Mutations in a minibinder against ribosomal protein uS5c

The target is uS5c, a protein of the small subunit of the chloroplast ribosome, here from diatoms of the Bacillariophycidae. Its site spans several strands and the side of a neighbouring helix.

The target sequence is: MKNILTTEKLKEQVIKVDRVSKVTKGGKKLSFRAIIVVGYENGEVGIGVAKANDVINAFQKARANGLKNLIKFPLTKSLTIPHNIIGNFGACKVIMRPSIEGSGVIAGGAVRIVLEIAGVKNVIAKQLGSNNILNNAQASICALKSLTTKSQVNQKRNLN

The starting binder, of 63 residues, is: DKLEEFLEKYKGYISKKEAEIFVQMVELAVNDDDNEDLSEEEKEELYDIVIEQFERFVEKQNQ

The two are predicted to dock like this:
């Protein structure tokens, strides 16, 4: 049940629009694929992808898709991540490290957009490998999704 | 340019957030590096298509 009682402001940014060609017989068959990052700057962020014949419809569908796929991660009081993390998606790899309050978001491209919309204000991130915009955004999501708290880290160590 | 004319023409019908999204979509749809395979004429045609789609959207919302 999302947003029935919401007071939160949705943050969104289109990060890519692809032109998608179809069969050319009988005239132009043009459609668009939109890739959007959505979130609430509160430790929730998602990526949406959708196609449509109209660029606005593609955007609207992508937004809805992103809102269905929000992830939640532990955002600290100083608006950073709790520990170093690596996210991988396809040929893209994103490394993230917590940073001190006031340092800002030191990241490039799609990684920066994901972190900002997620609400991370103090982080150092680096993208390695491919520069594919969608895959770098997905790698960022994978990294954030893998973050744990101190308590979860202790449990995760499998105290055999 | 056509994006500026569109934004001025529909100024009272478009929120600030919507205007920012329209600007982002034009930049990404038309001027992106992935469109280097297009001639300038083809880019202009694509720009016209995108602006027309924006106009239809705004006019439909004001029915």
């Amino acid at each position: 049940m999302k947003n029935i009682l919401t007071t939160e402001k949705l943050k969104e940014q289109v990060i890519k629009v692809d032109r998608v060609s179809k069969v050319t017989k009988g005239g132009k068959k043009l459609s668009f694929r939109a890739i959007i990052v959505v979130g609430y700057e509160n430790g929730e962020v998602g990526i949406g992808v959708a196609k449509a014949n109209d660029v606005i419809n593609a955007f609207q569908k992508a937004r809805a898709n992103g809102l269905k796929n929000l992830i939640k991660f532990p955002l600290t009081k100083s608006l950073t991540i709790p520990h170093n993390i690596i996210g991988n998606f396809g040929a893209c790899k994103v490394i993230m490290r917590p940073s001190i309050e006031g340092s800002g978001v030191i990241a490039g491209g799609a990684v920066r957009i994901v972190l900002e919309i997620a609400g991370v204000k103090n982080v150092i991130a680096k993208q390695l490998g491919s520069n594919n915009i969608l895959n770098n955004a997905q790698a960022s999501i994978c990294a954030l999704k893998s973050l744990t708290t101190k308590s979860q880290v202790n449990q995760k160590r499998n105290l055999n | 340019d056509k994006l500026e004319e569109f934004l001025e023409k529909y100024k009272g019908y478009i929120s600030k957030k919507e205007a920012e999204i329209f600007v982002q979509m034009v930049e990404l749809a038309v001027n992106d590096d992935d469109n280097e395979d297009l001639s300038e004429e083809e880019k202009e045609e694509l720009y016209d298509i995108v602006i027309e789609q924006f106009e239809r959207f705004v006019e439909k919302q004001n029915q």

The target's strands present Glu12 to Arg19, Leu30 and Phe32, while its helix presents Val55, Ile56, Phe59 and Gln60, just after Asn53 and Asp54. The binder faces them with its second and third helices and the connecting loop. Every structure and binding outcome here is computed, and nothing has been measured. Each trial mutates the binder and is compared with the baseline, the best design up to that point.

The first trial is Gln53Arg, in the third helix, where glutamine rests on target Asp54 and hydrogen-bonds to the backbone of target Val55. Predicted affinity is conserved, and the baseline stands. Arginine keeps the Asp54 contact but bonds to the backbone of target Leu30 and Asn53. The binder shifts, and its new contacts seem to offset those it loses.

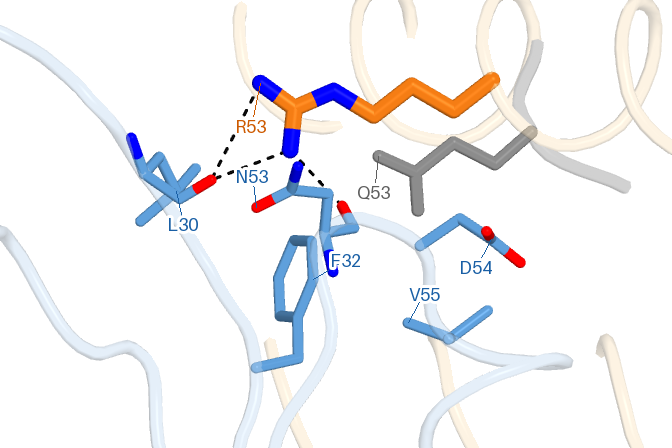
Gln53Arg near target Leu30, Phe32, Asn53, Asp54 and Val55, with the old side chain gray, the new one orange and target residues blue. Each close-up shows one of several predicted models, with close polar atoms joined by dashes; the text counts only contacts that most of the models share.

The second trial is Gln24Ile+Leu28Ala+Leu38Met. In the second helix, Gln24 bonds to the backbone of target Val14 and Leu28 covers target Val14 to Val17; in the loop, Leu38 meets target Arg19. Predicted binding drops sharply. Ile24 touches Val14 but cannot form the hydrogen bond, Ala28 reaches only Val17, and Met38 stays on Arg19. Losing that bond and gaining like-charge neighbours elsewhere may both contribute.

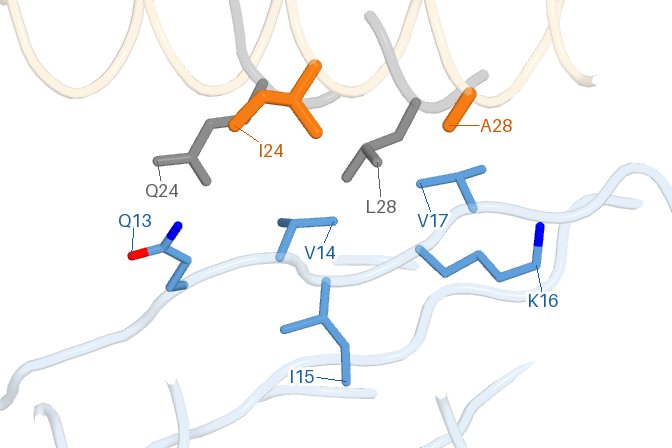
Leu28Ala and Gln24Ile beside target Gln13 to Val17.

The third trial, Asp34Tyr+Gln53Asn, replaces a loop aspartate that pairs with target Lys16 near target Asp18, and the glutamine at target Asp54 and Val55. The variant is likely to bind far less avidly than the baseline. No reliable placement emerges, so the loss of the salt bridge and the shorter reach of asparagine are only possible explanations.

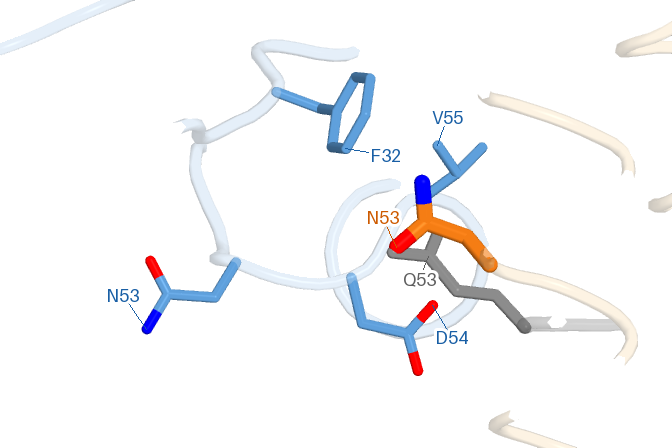
Gln53Asn with target Phe32, Asn53, Asp54 and Val55.

The fourth trial is Phe22Leu+Leu28Asn+Asn35Lys. Phe22 lies against target Ile56, Leu28 covers the target strand, and Asn35 grazes target Arg19. According to the prediction, the variant binds much worse. Its position on the target is uncertain. Reduced nonpolar surface, or a lysine close to Arg19, could be responsible.

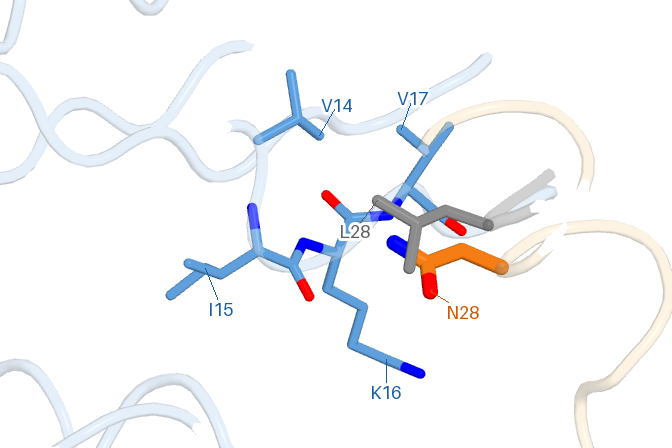
Leu28Asn beside target Val14 to Val17.

The fifth trial is Met25Leu, in the second helix, where methionine contacts target Val55, Ile56 and Phe59. Following this mutation, modelled binding is enhanced, and the variant becomes the baseline. Leucine keeps Val55 and Phe59 and exchanges Ile56 for target Val14, while binder Leu46 gains target Arg19. The branched side chain probably fits better between the target's strand and helix.

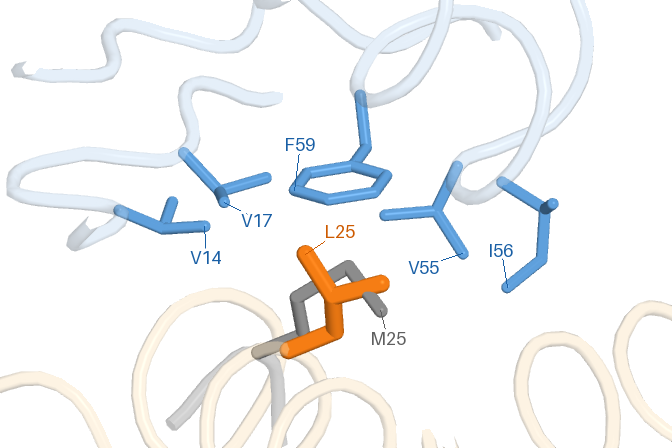
Met25Leu among target Val14, Val17, Val55, Ile56 and Phe59.

The sixth trial, Gln53Leu+Phe57Ile, alters the glutamine bonded to the backbone of target Val55 and a third-helix ring on target Ile56. Together the mutations give a severely compromised predicted affinity. The complex cannot be modelled with confidence. Leucine has no side-chain hydrogen bond to offer and isoleucine reaches less far than phenylalanine, so either may matter.

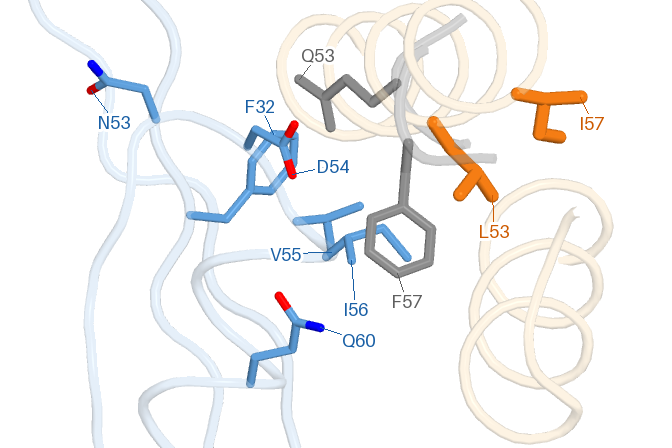
Gln53Leu and Phe57Ile, laid onto the earlier design's pose, with target Phe32, Asn53 to Ile56 and Gln60.

The seventh trial is Lys17Arg+Gln53Lys. Lys17, in the second helix, forms a salt bridge with target Glu12, and Gln53 sits at target Asp54 and Val55. Computed binding falls steeply, again with no dependable arrangement. Since arginine is tolerated at binder position 53, positive charge there is not a sufficient explanation.

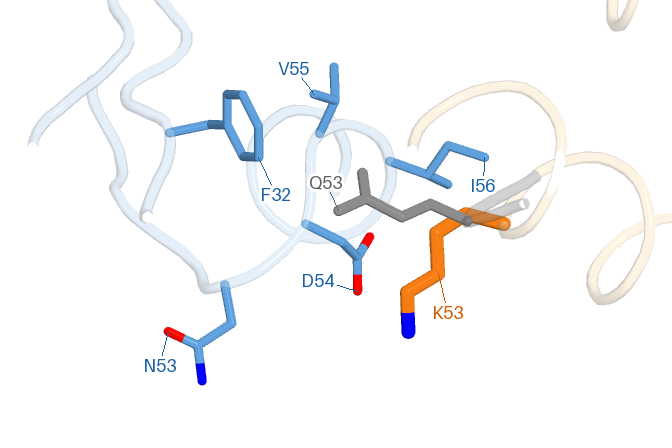
Gln53Lys with target Phe32 and Asn53 to Ile56.

The eighth trial, Leu25Val, changes the leucine touching target Val14, Val55 and Phe59. The variant is expected to bind less avidly than the baseline, which keeps its leucine. Valine reaches only Val55 and appears too short to span strand and helix.

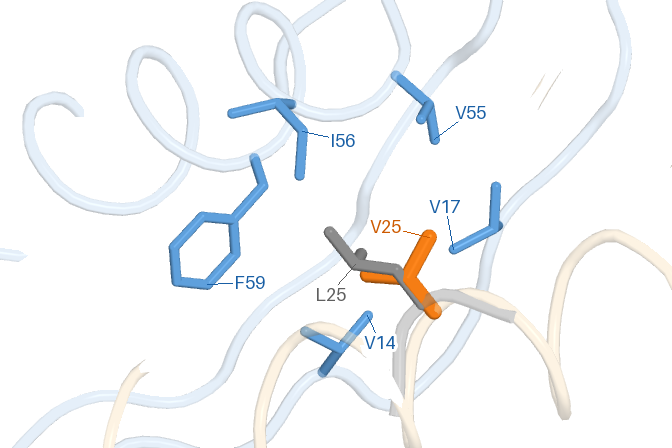
Leu25Val among target Val14, Val17, Val55, Ile56 and Phe59.

The ninth trial is Phe22Met+Leu38Tyr, at residues lying on target Ile56 and Arg19 respectively. The prediction has this variant binding far worse. The binder docks differently: Met22 only brushes Ile56, and Tyr38 bonds to the backbone of target Ile15 and contacts target Lys16 and Ile133. These contacts seem a poor substitute for the earlier arrangement.

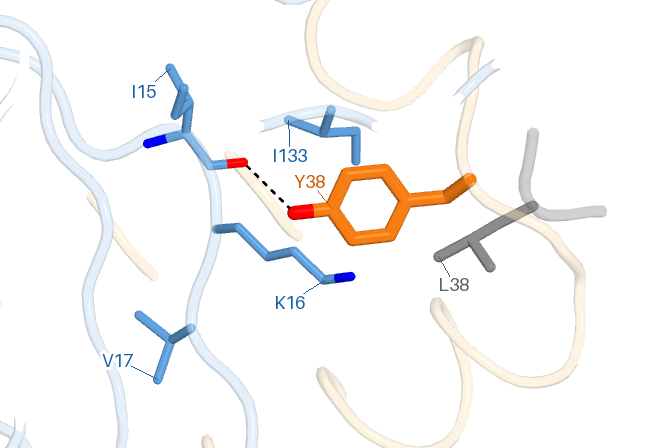
Leu38Tyr with target Ile15, Lys16, Val17 and Ile133, the old binder laid onto the new pose.

The tenth trial is Lys17Arg+Leu28Ala+Val50Leu. Lys17 pairs with target Glu12, Leu28 covers target Val14 to Val17, and Val50, in the third helix, touches target Phe32. Predicted binding is enhanced, and all three mutations enter the baseline. Arg17 keeps the salt bridge and adds a bond to the Glu12 backbone, Ala28 retains target Lys16 and Val17, and Leu50 extends to target Val55. Binder Gln24 gains contacts with target Gln13 and Val14, while binder Asp32 loses its salt bridge to Lys16. A smaller residue at 28 and a larger one at 50 may seat the helices better, though no single mutation can be credited. Evidently neither Ala28 nor Arg17 is harmful in every combination.

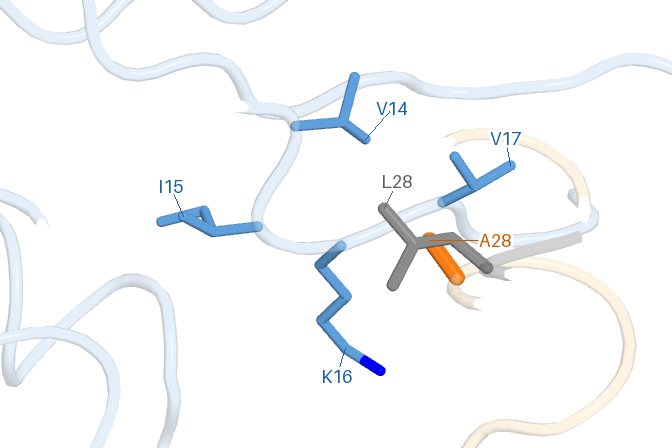
Leu28Ala beside target Val14 to Val17.

The eleventh trial is Asp32Gly+Phe54Trp+Phe57Tyr. The loop's Asp32 now has no lasting target contact, whereas in the third helix Phe54 covers target Val55 and Ile56, and Phe57 meets Ile56. Modelled affinity is compromised. Gly32 makes no contact and both new rings touch Ile56, but Trp54 misses Val55 and binder Phe22 leaves Ile56. The larger rings may crowd this patch.

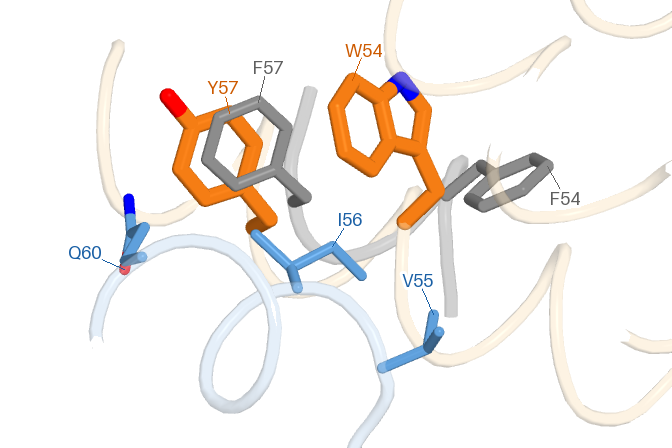
Phe57Tyr and Phe54Trp against target Val55, Ile56 and Gln60.

The twelfth trial, Asp32Asn+Asn35Gln, changes that same unengaged aspartate and a loop asparagine now hydrogen-bonded to target Arg19. Predicted binding rises, and both mutations are carried forward. Asn32 bonds to target Asp18 and the backbone of target Val17. Gln35 lies along Asp18 and Arg19 and bonds to the latter's backbone, while the backbone of binder Glu36 also bonds to Arg19. Neutral amides plausibly suit this strand because they can donate hydrogen bonds without being repelled by Asp18.

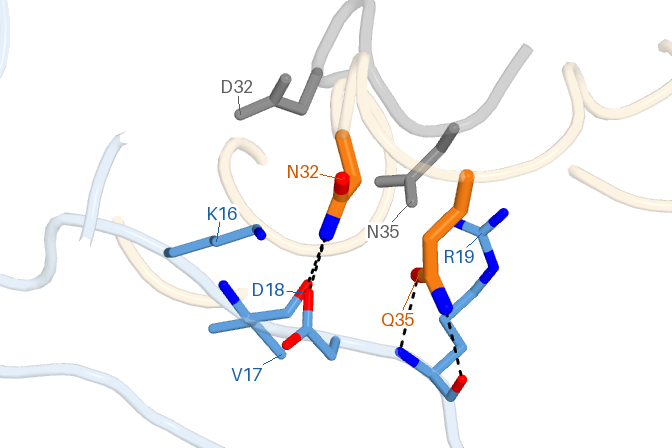
Asn35Gln and Asp32Asn with target Lys16 to Arg19, the old binder laid onto the new pose.

The thirteenth trial is Glu44Ser+Glu45Asp+Glu59Ile, at third-helix glutamates that make no persistent target contact in the baseline. The variant is likely to bind about as well and is not adopted. The replacements also stay clear of the target, which presumably explains the tolerance.

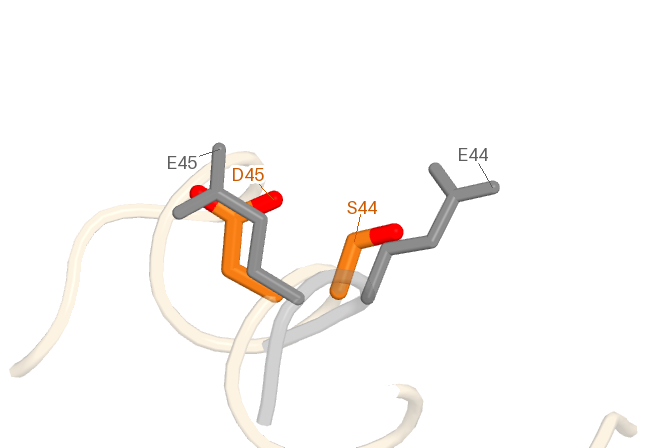
Glu45Asp and Glu44Ser, with no target residue close enough to draw.

The fourteenth trial, Arg17Glu+Phe54Arg, replaces the arginine paired with target Glu12 and the ring on target Val55 and Ile56. According to the prediction, binding is far worse. Glu17 loses touch with the target, and Arg54 keeps only Ile56. Repulsion from Glu12 and a charge on a nonpolar patch are both plausible causes.

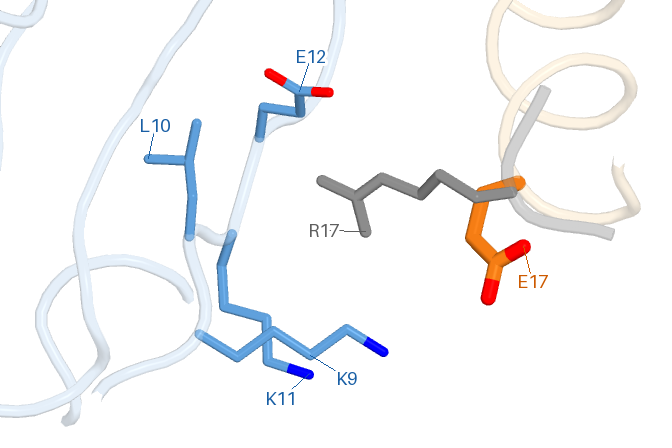
Arg17Glu near target Lys9, Leu10, Lys11 and Glu12.

The fifteenth trial is Ser15Thr, in the loop before the second helix, where serine has no stable target contact. Computed binding is unaltered, and the baseline is retained. Threonine is likewise unengaged, so its extra methyl group probably matters little.

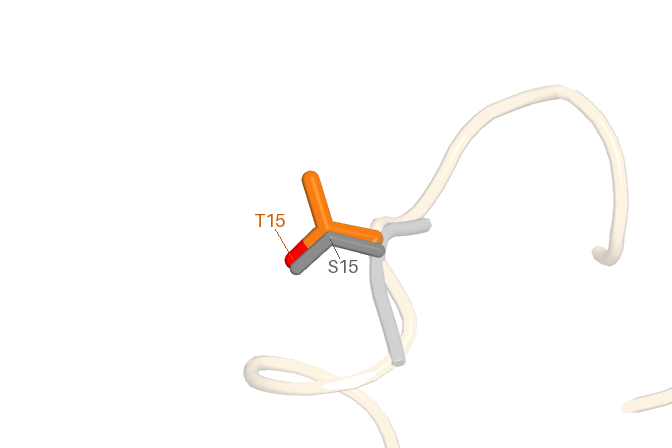
Ser15Thr, with no target residue within drawing range.

The sixteenth trial is Gly12Asp, at another loop position without steady target contact. Predicted affinity is conserved, leaving the baseline unchanged. The aspartate finds no partner on the target. Binder Arg17 bonds to the backbone of target Glu12, as in the thirteenth and fifteenth trials, without evident benefit.

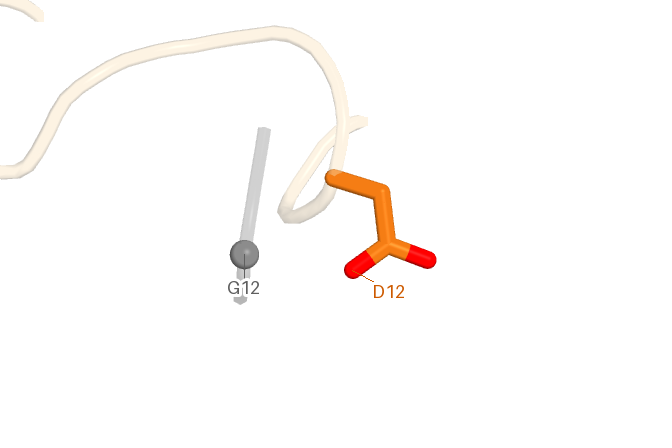
Gly12Asp, with no target residue near enough to show.

The best design is that of the twelfth trial, carrying Lys17Arg+Met25Leu+Leu28Ala+Asp32Asn+Asn35Gln+Val50Leu. It is predicted to bind far better than the starting design, with a confidently modelled interface.

Its sequence is: DKLEEFLEKYKGYISKREAEIFVQLVEAAVNNDDQEDLSEEEKEELYDILIEQFERFVEKQNQ

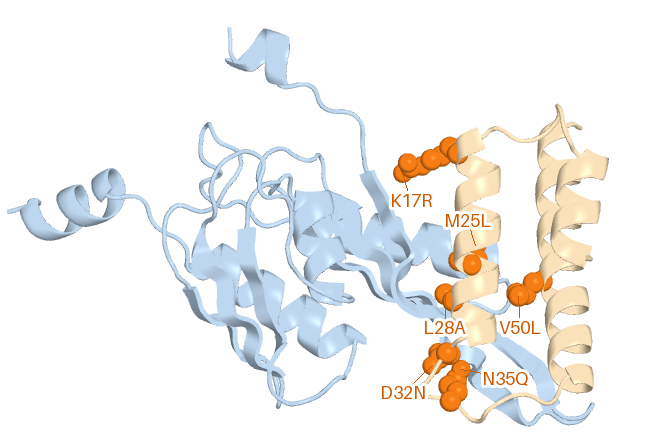
The final complex, with the target pale blue, the binder pale orange and side chains that differ from the start as orange spheres.

Against this target, the predictions favor a closely fitted nonpolar centre with polar contacts around it. The clearest preference is for leucine at binder position 25, joining target Val14, Val55 and Phe59. Around it, the best design has Ile21 on target Phe59, Leu46 and Leu50 on target Phe32, and phenylalanines at 22, 54 and 57 on target Ile56. Along the target strand, the predictions favor a positive residue at binder position 17 for Glu12, glutamine at 24 for the Val14 backbone, aspartate at 34 for Lys16, and neutral amides at 32 and 35 for Val17 to Arg19. Alanine suffices at 28 alongside Arg17 and Leu50, and either glutamine or arginine can reach the target backbone from 53. The predictions disfavor shortening Leu25 to valine. They also disfavor, though only through combined mutations, replacing the three phenylalanines, facing target Glu12 with an acid, tyrosine at 34 or 38, isoleucine at 24, and asparagine, leucine or lysine at 53. Changes confined to positions away from the interface bring no predicted gain.